The target was glutathione S-transferase from Gammaproteobacteria.

Target sequence: MNNQPIRAEDLPRLTRLQELCKTLNAIEHLAKAKHDKVVYAGRIWRYADLVYLAYEYYVLAIPYGLKIDNFSQWLAAEQAILKQFNLPWPVATFNAATDNA

Starting minibinder sequence: MSEKERELTPEERKEHFADGKALAKISVLLEDKVLEDPENKKIQEILKEAMEAIEKVLSLVMIVYKNPKSEYEAFKFAKKNRKKFEKKYKEIQ

In silico complex, binder last:
């Protein structure tokens, strides 16, 4: 399970999952305070944004077999995905195992 | 087991994401309307319903790993509710 090679199809998925994880982690307070707003990365985020981003995260994570039971475990979920590739969080640049042999 | 429902195609998943994003956007617009007119119970109720619809979409998606049929149910539900709440939002403009 650990140390599987990154495939070309994983690149856009892993990149997007990491972006989502950063945002979801920054705005996770909205799960407990649905009427609040969070300012992050020059934007205002609301509860509906949290729900949509969580939805996208879950769908993109399906190939990696994750079970996420609540809105407040994004970092753990991302670390579990990256562990399958023997990678720490965060990753500056994802590189496919593209020894174009 | 008789299975008539299926996993979404890639095209259907793209449509599903777009519908979910649109539904989430409508709820943000409704929150703005509530702030503009905080005593309007009609707008408050529409917002409550839209947020409940978004939450149901998420709950169906969260169980897809053990119940693949829920993805197709979420897809149909999101599409229906996006259209419903787009119409309701336009009616209060």
């Amino acid at each position: 399970m650990n140390n599987q090679p990154i495939r070309a199809e994983d690149l856009p998925r892993l990149t997007r999952l990491q972006e989502l994880c950063k945002t979801l982690n920054a705005i996770e307070h909205l799960a407990k305070a649905k009427h609040d707003k969070v300012v992050y990365a020059g934007r205002i985020w609301r509860y509906a944004d949290l729900v949509y981003l969580a939805y996208e995260y879950y769908v993109l994570a399906i190939p990696y077999g994750l079970k996420i039971d609540n809105f407040s475990q994004w970092l753990a979920a991302e670390q579990a995905i990256l562990k399958q590739f023997n990678l720490p969080w965060p990753v500056a640049t994802f590189n496919a195992a593209t020894d174009n042999a | 087991m008789s299975e008539k429902e299926r996993e979404l195609t890639p095209e259907e998943r793209k449509e599903h994401f777009a519908d979910g994003k649109a539904l989430a956007k409508i709820s943000v617009l409704l929150e703005d309307k509530v702030l503009e007119d905080p005593e309007n119970k009609k707008i408050q109720e529409i917002l409550k319903e839209a947020m409940e619809a978004i939450e149901k979409v998420l709950s169906l998606v969260m169980i897809v790993y053990k119940n693949p049929k829920s993805e197709y149910e979420a897809f149909k539900f999101a599409k229906k509710n996006r259209k419903k709440f787009e119409k309701k939002y336009k009616e209060i403009q």

All structures and effects on binding described here were predicted computationally, and none was measured.

The first mutant carried E31W, which was predicted to make binding weaker. In the starting design, E31 on binder helix 1 lay against target R46 and formed a salt bridge with it. Tryptophan removed the charge needed for that pairing, a likely cause of the decline, although the mutant could not be placed reliably on the target. The starting design was kept.

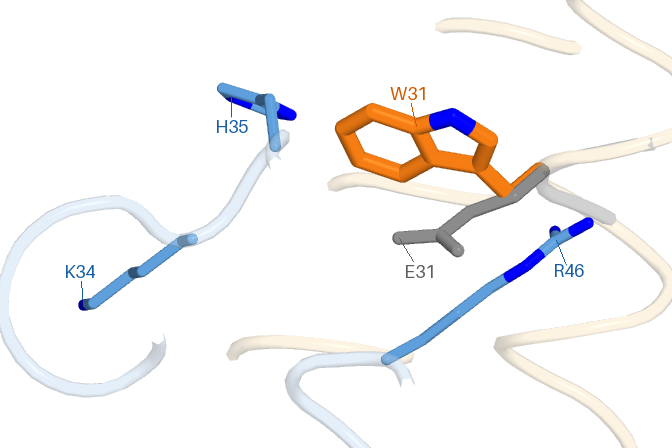
Binder mutation E31W is overlaid on the earlier design's pose, with the old side chain in gray, the new one in orange and target K34, H35 and R46 in blue. The close-ups each come from a single predicted structure, whose polar contacts are dashed; the text counts only contacts that most of the models share.

The binder was next altered by E31L, and its modelled grip on the target was greatly loosened. Leucine is much closer to glutamate in size but cannot form the salt bridge to target R46 either, which suggested that lost charge mattered more than added bulk. The binding geometry was again uncertain, and E31 was retained.

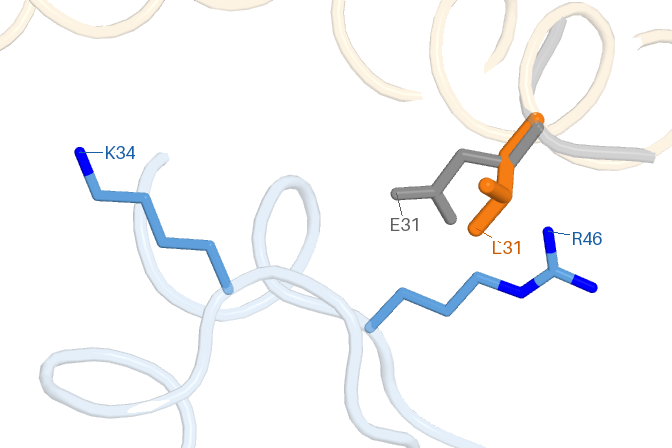
E31L is overlaid on the earlier design's pose beside target K34 and R46.

When S27Y was introduced, the computed verdict was essentially no change in binding. S27 on binder helix 1 only grazed target A48, whereas tyrosine rested against it. An alanine offers little surface to bury, which may explain why the closer contact brought no benefit. The mutation was not carried forward.

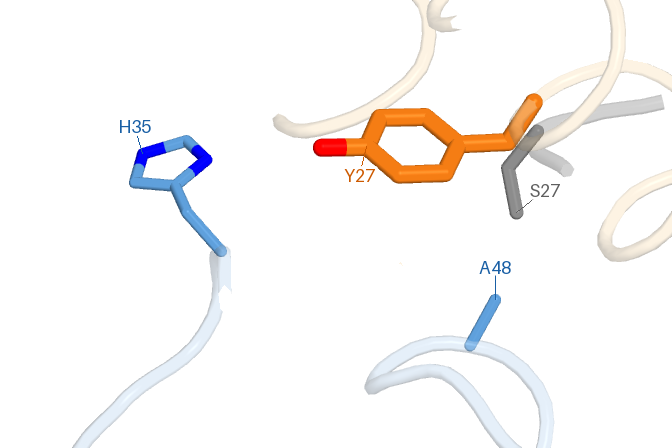
S27Y is shown with target H35 and A48.

With L35E, predicted binding improved. L35 on binder helix 1 had made only marginal contact with target K37, but glutamate formed salt bridges with both K37 and R46. An acid appeared to suit these basic loop residues better than a hydrophobic side chain, even though binder E31 lost its own salt bridge to R46. Among other shifts, binder H16 gained a backbone hydrogen bond with target Y55. This mutant became the best design so far.

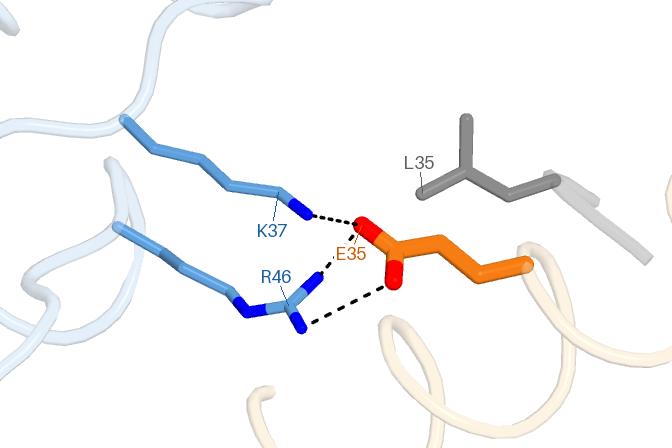
L35E is shown with target K37 and R46.

That design was modified through E31K, and its predicted affinity fell sharply. Binder E31 had still lain against target R46, even without the salt bridge. Lysine would bring a positive charge to an already basic patch, so repulsion was a plausible cause, but no dependable model of the complex was available to confirm it. The mutation was discarded.

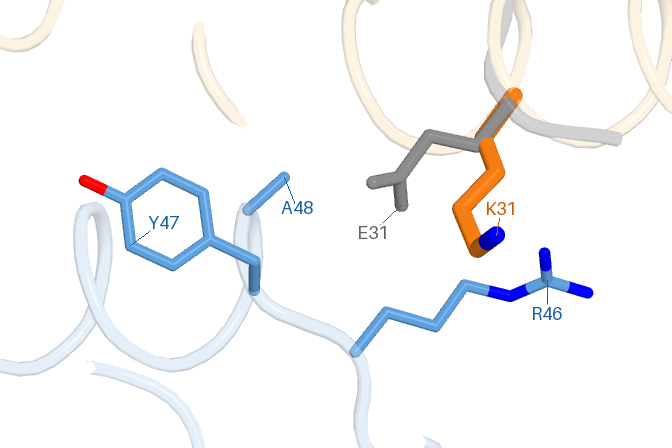
E31K is overlaid on the earlier design's pose near target R46, Y47 and A48.

Y65I was predicted to weaken binding. Y65 on binder helix 2 had reached the target loop residues L66 and K67, whereas isoleucine met Y58 and I62 on a target helix. Contacts also shifted elsewhere, and the backbone hydrogen bond between binder H16 and target Y55 was lost. The shorter, branched side chain apparently could not replace the reach of the aromatic ring, and Y65 was kept.

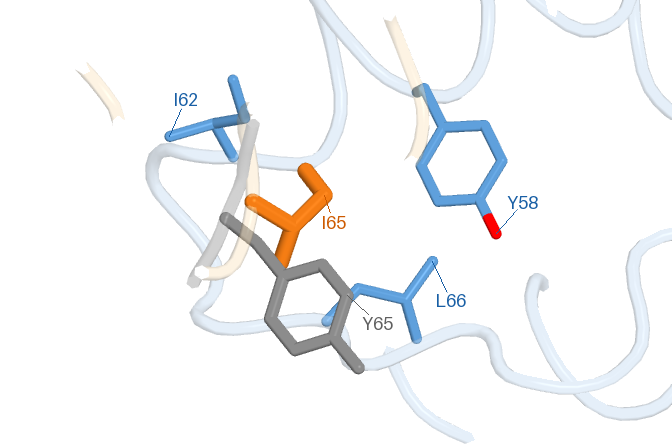
Y65I is shown with target Y58, I62 and L66, with the previous binder overlaid on the new pose.

The mutation E55V loosened the binder's modelled hold on the target. E55 on binder helix 2 had formed a salt bridge with target K34, and it both leaned on and hydrogen-bonded to target Y47. Valine can provide neither polar interaction, which probably accounted for the loss, though its own contacts could not be assigned with confidence. The L35E mutant remained the best design so far.

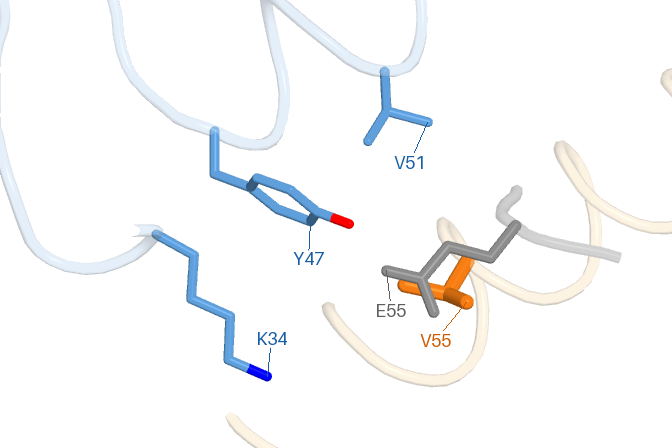
E55V is shown with target K34, Y47 and V51.

When R13V was introduced, the prediction was impaired binding. R13 on binder helix 1 had only brushed target V59 and I62, and valine made no persistent contact with the target. Elsewhere, binder E31 regained its salt bridge to target R46, while binder Y65 parted from target L66. These mixed changes did not clearly explain the result. R13 was retained.

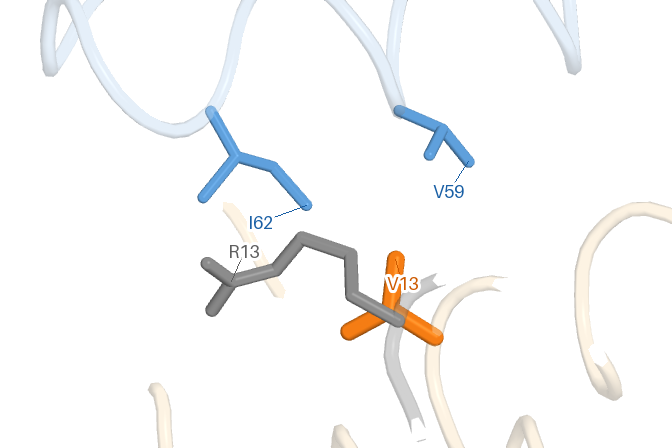
R13V is shown with target V59 and I62.

In the case of K21A, computed binding was largely unaffected. Lysine and alanine at this position on binder helix 1 both lay against target Y52, suggesting that the contact needed neither the charge nor the full length of lysine. The mutation was not adopted.

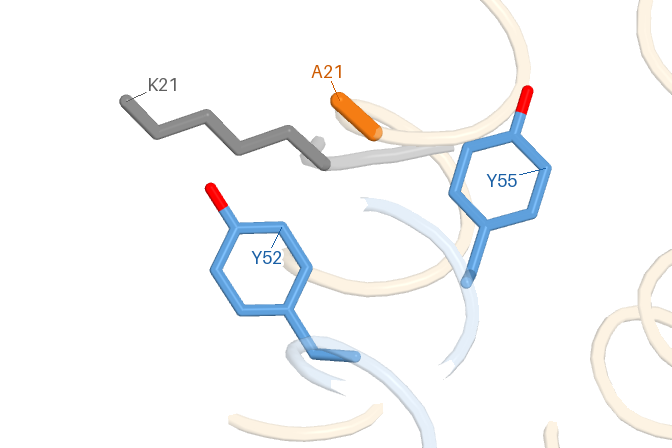
K21A is shown with target Y52 and Y55.

The binder was then modified through V28N, and its predicted affinity rose substantially. V28 on binder helix 1 had made a nonpolar contact with target A48. Asparagine instead lay along target R46 and hydrogen-bonded to D49, so its amide seemed a better match for these charged neighbours. Further along the helix, binder F17 gained packing and a backbone hydrogen bond with target Y55, and binder R13 settled against target V59. L35E+V28N became the best design so far.

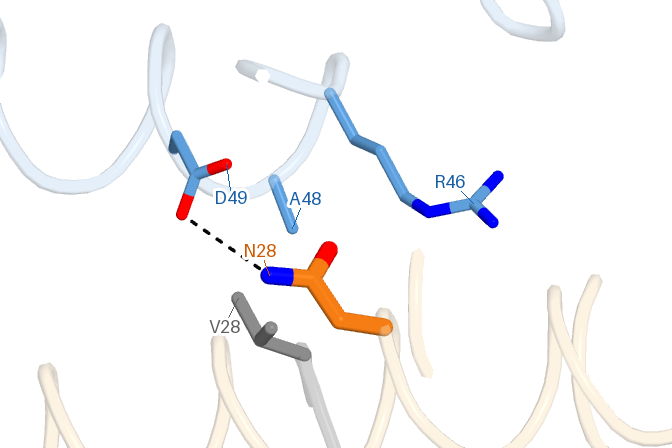
V28N is shown with target R46, A48 and D49.

According to the prediction, L58I made binding weaker. L58 on binder helix 2 had nestled among target V51, A54, Y55, Y58 and F71, of which isoleucine reached only V51 and Y55. The backbone hydrogen bonds of binder H16 and F17 with target Y55 also disappeared. Because these isomers differ chiefly in where they branch, the result pointed to a need for shape as well as hydrophobicity. L58 was kept.

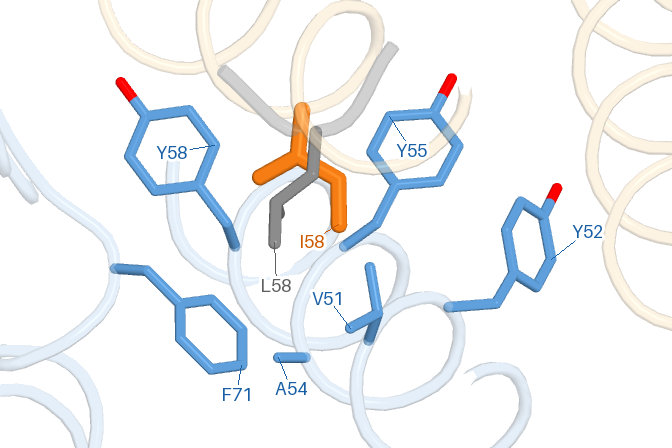
L58I is shown with target V51, Y52, A54, Y55, Y58 and F71.

Altering the binder by S27A left its modelled grip about as it was. Alanine, like serine, only skimmed target A48. Nearby, binder N28 gained a backbone hydrogen bond with target R46, while binder E31 lost a hydrogen bond to target H35. Together with S27Y, this suggested that position 27 tolerated quite different side chains. The mutation was not carried forward.

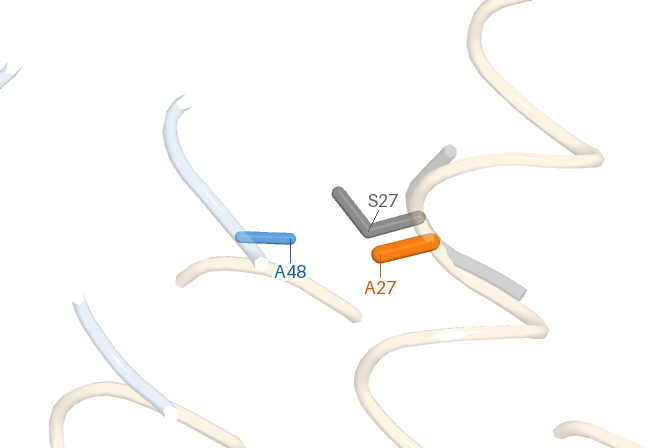
S27A is shown with target A48.

When E31W was introduced into the L35E+V28N design, the computed outcome was impaired binding. Binder E31 had hydrogen-bonded to target H35 and rested against R46. Tryptophan touched both residues but lacked that hydrogen bond, and the backbone hydrogen bonds of binder H16 and F17 with target Y55 were lost too. As with the earlier substitutions here, the site appeared to prefer a carboxylate, and E31 stayed.

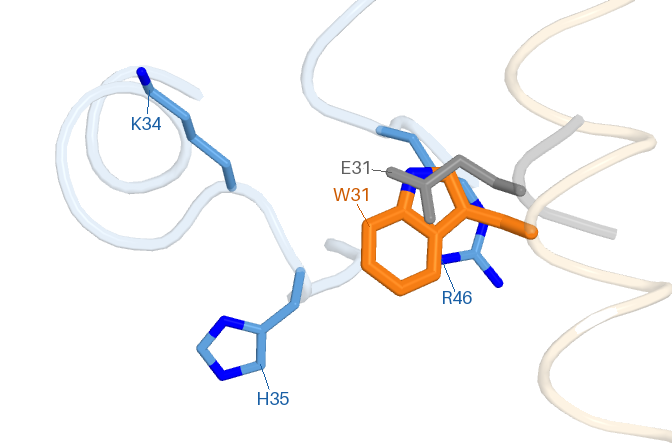
E31W is shown with target K34, H35 and R46.

With N28S, predicted binding suffered. Serine preserved the contact with target R46 but not the hydrogen bond to D49, presumably because it was too short. Binder F17 and V61 also lost touch with target L60 and V59, respectively. Since both valine and serine fared worse than asparagine, position 28 seemed to need polarity combined with sufficient reach. N28 was retained.

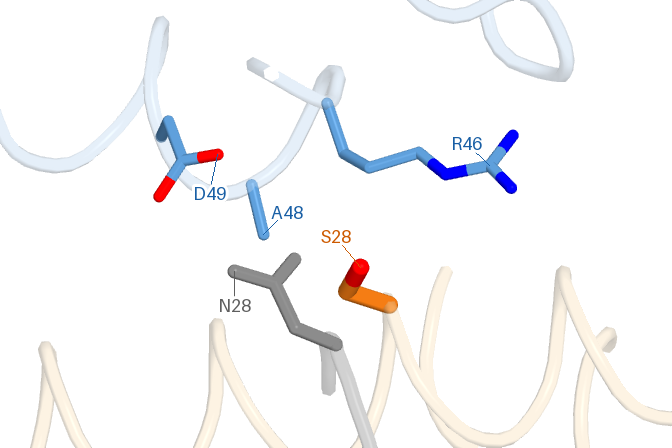
N28S is shown with target R46, A48 and D49.

The binder was modified through L58F, and its expected affinity fell. Phenylalanine maintained the contacts of leucine with target V51, A54, Y55 and F71 but lost Y58, and binder H16 and F17 again lost their backbone hydrogen bonds with target Y55. The larger ring may have changed how the helices sat on the target. Leucine, favored over both hydrophobic alternatives, was kept.

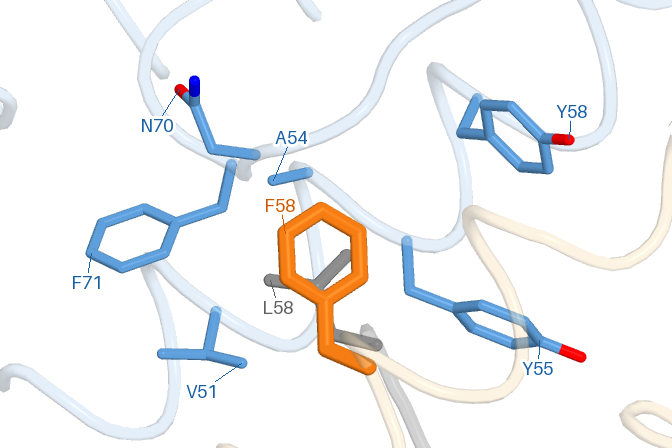
L58F is shown with target V51, A54, Y55, Y58, N70 and F71.

V57K was predicted to make binding no different overall. V57 on binder helix 2 had rested against target Y55, which lysine scarcely reached. Some other contacts lapsed, including that between binder L58 and target Y58, and it was unclear why these losses carried no evident cost. The best design so far remained L35E+V28N.

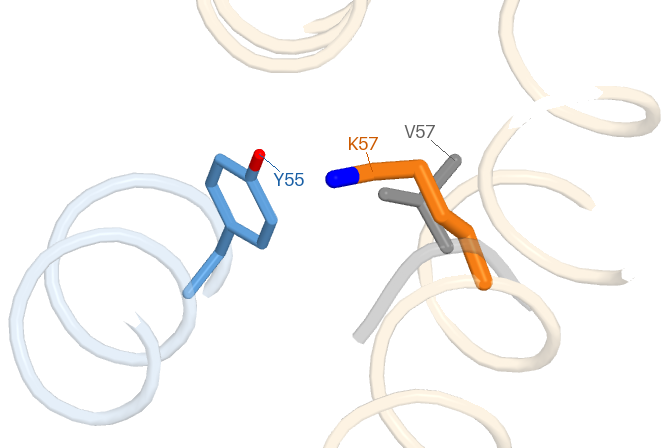
V57K is shown with target Y55.

The binder was altered by F17L, which tightened its modelled grip. F17 on binder helix 1 had contacted target Y55, E56, V59 and L60. Leucine kept all but L60 and gave up the backbone hydrogen bond with Y55, while binder M51 lost contact with target K34. A smaller, more flexible side chain may have fitted the target helix more easily, but the contacts alone did not explain the gain. L35E+V28N+F17L became the best design so far.

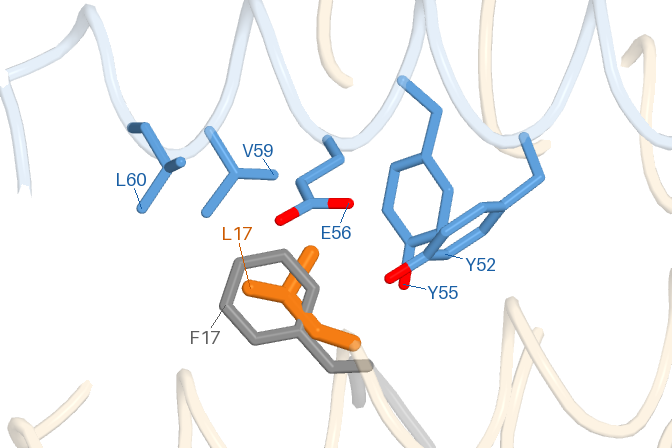
F17L is shown with target Y52, Y55, E56, V59 and L60.

When L47I was introduced, the prediction was no appreciable change in binding. L47 on binder helix 2 had made a glancing contact with target H35, and isoleucine had no consistent partner on the target. Binder M51 also moved out of contact with H35, suggesting that these peripheral interactions contributed little. The mutation was not adopted.

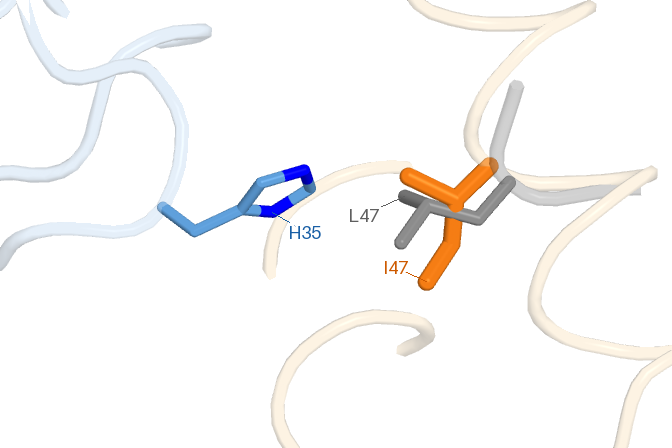
L47I is shown with target H35.

With G20L, computed binding improved. Lacking a side chain, G20 on binder helix 1 had hardly engaged target Y52 and Y55, whereas leucine pressed against both rings and V51. Binder L17 gained contact with target Y52 but lost V59, and binder I54 reached target Y47. Filling the space over this hydrophobic surface probably outweighed the loss of hydrogen bonding between binder H16 and target Y55. The mutation was kept.

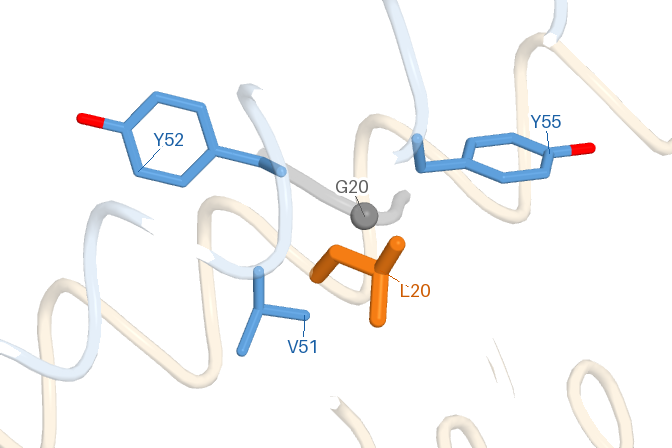
G20L is shown with target V51, Y52 and Y55.

The best design overall was F17L+G20L+V28N+L35E. Its interface was modelled with confidence, and it was predicted to bind far better than the starting design.

Final sequence: MSEKERELTPEERKEHLADLKALAKISNLLEDKVEEDPENKKIQEILKEAMEAIEKVLSLVMIVYKNPKSEYEAFKFAKKNRKKFEKKYKEIQ

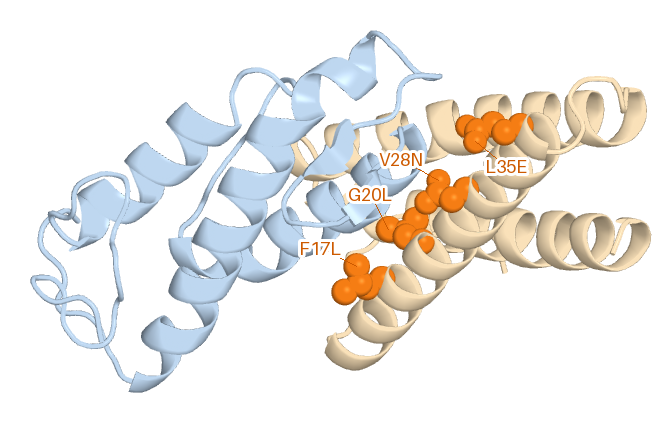
The whole final complex is shown with the target in pale blue, the binder in pale orange and the side chains of F17L+G20L+V28N+L35E as orange spheres.

Taken together, the predictions favored well-fitted hydrophobic side chains over the helical target surface around V51, Y52 and Y55. Leucine was preferred to phenylalanine at binder position 17, to glycine at position 20, and to both isoleucine and phenylalanine at position 58, which also reached target F71. Tyrosine was preferred to isoleucine at binder position 65, where in the final model it contacted target Y58, K67, I68 and W74 and hydrogen-bonded to the backbone of A54 and Y58.

Facing the basic target loop residues K34, K37 and R46, the predictions favored glutamate at binder positions 31, 35 and 55, together with asparagine at position 28 to hydrogen-bond with target D49. Binder positions 21, 27, 47 and 57 tolerated the substitutions tried but gained nothing from them. The changes to avoid, on these predictions, were removing or reversing the charge of binder E31, replacing E55 or R13 with valine, shortening N28 or Y65, and reshaping L58.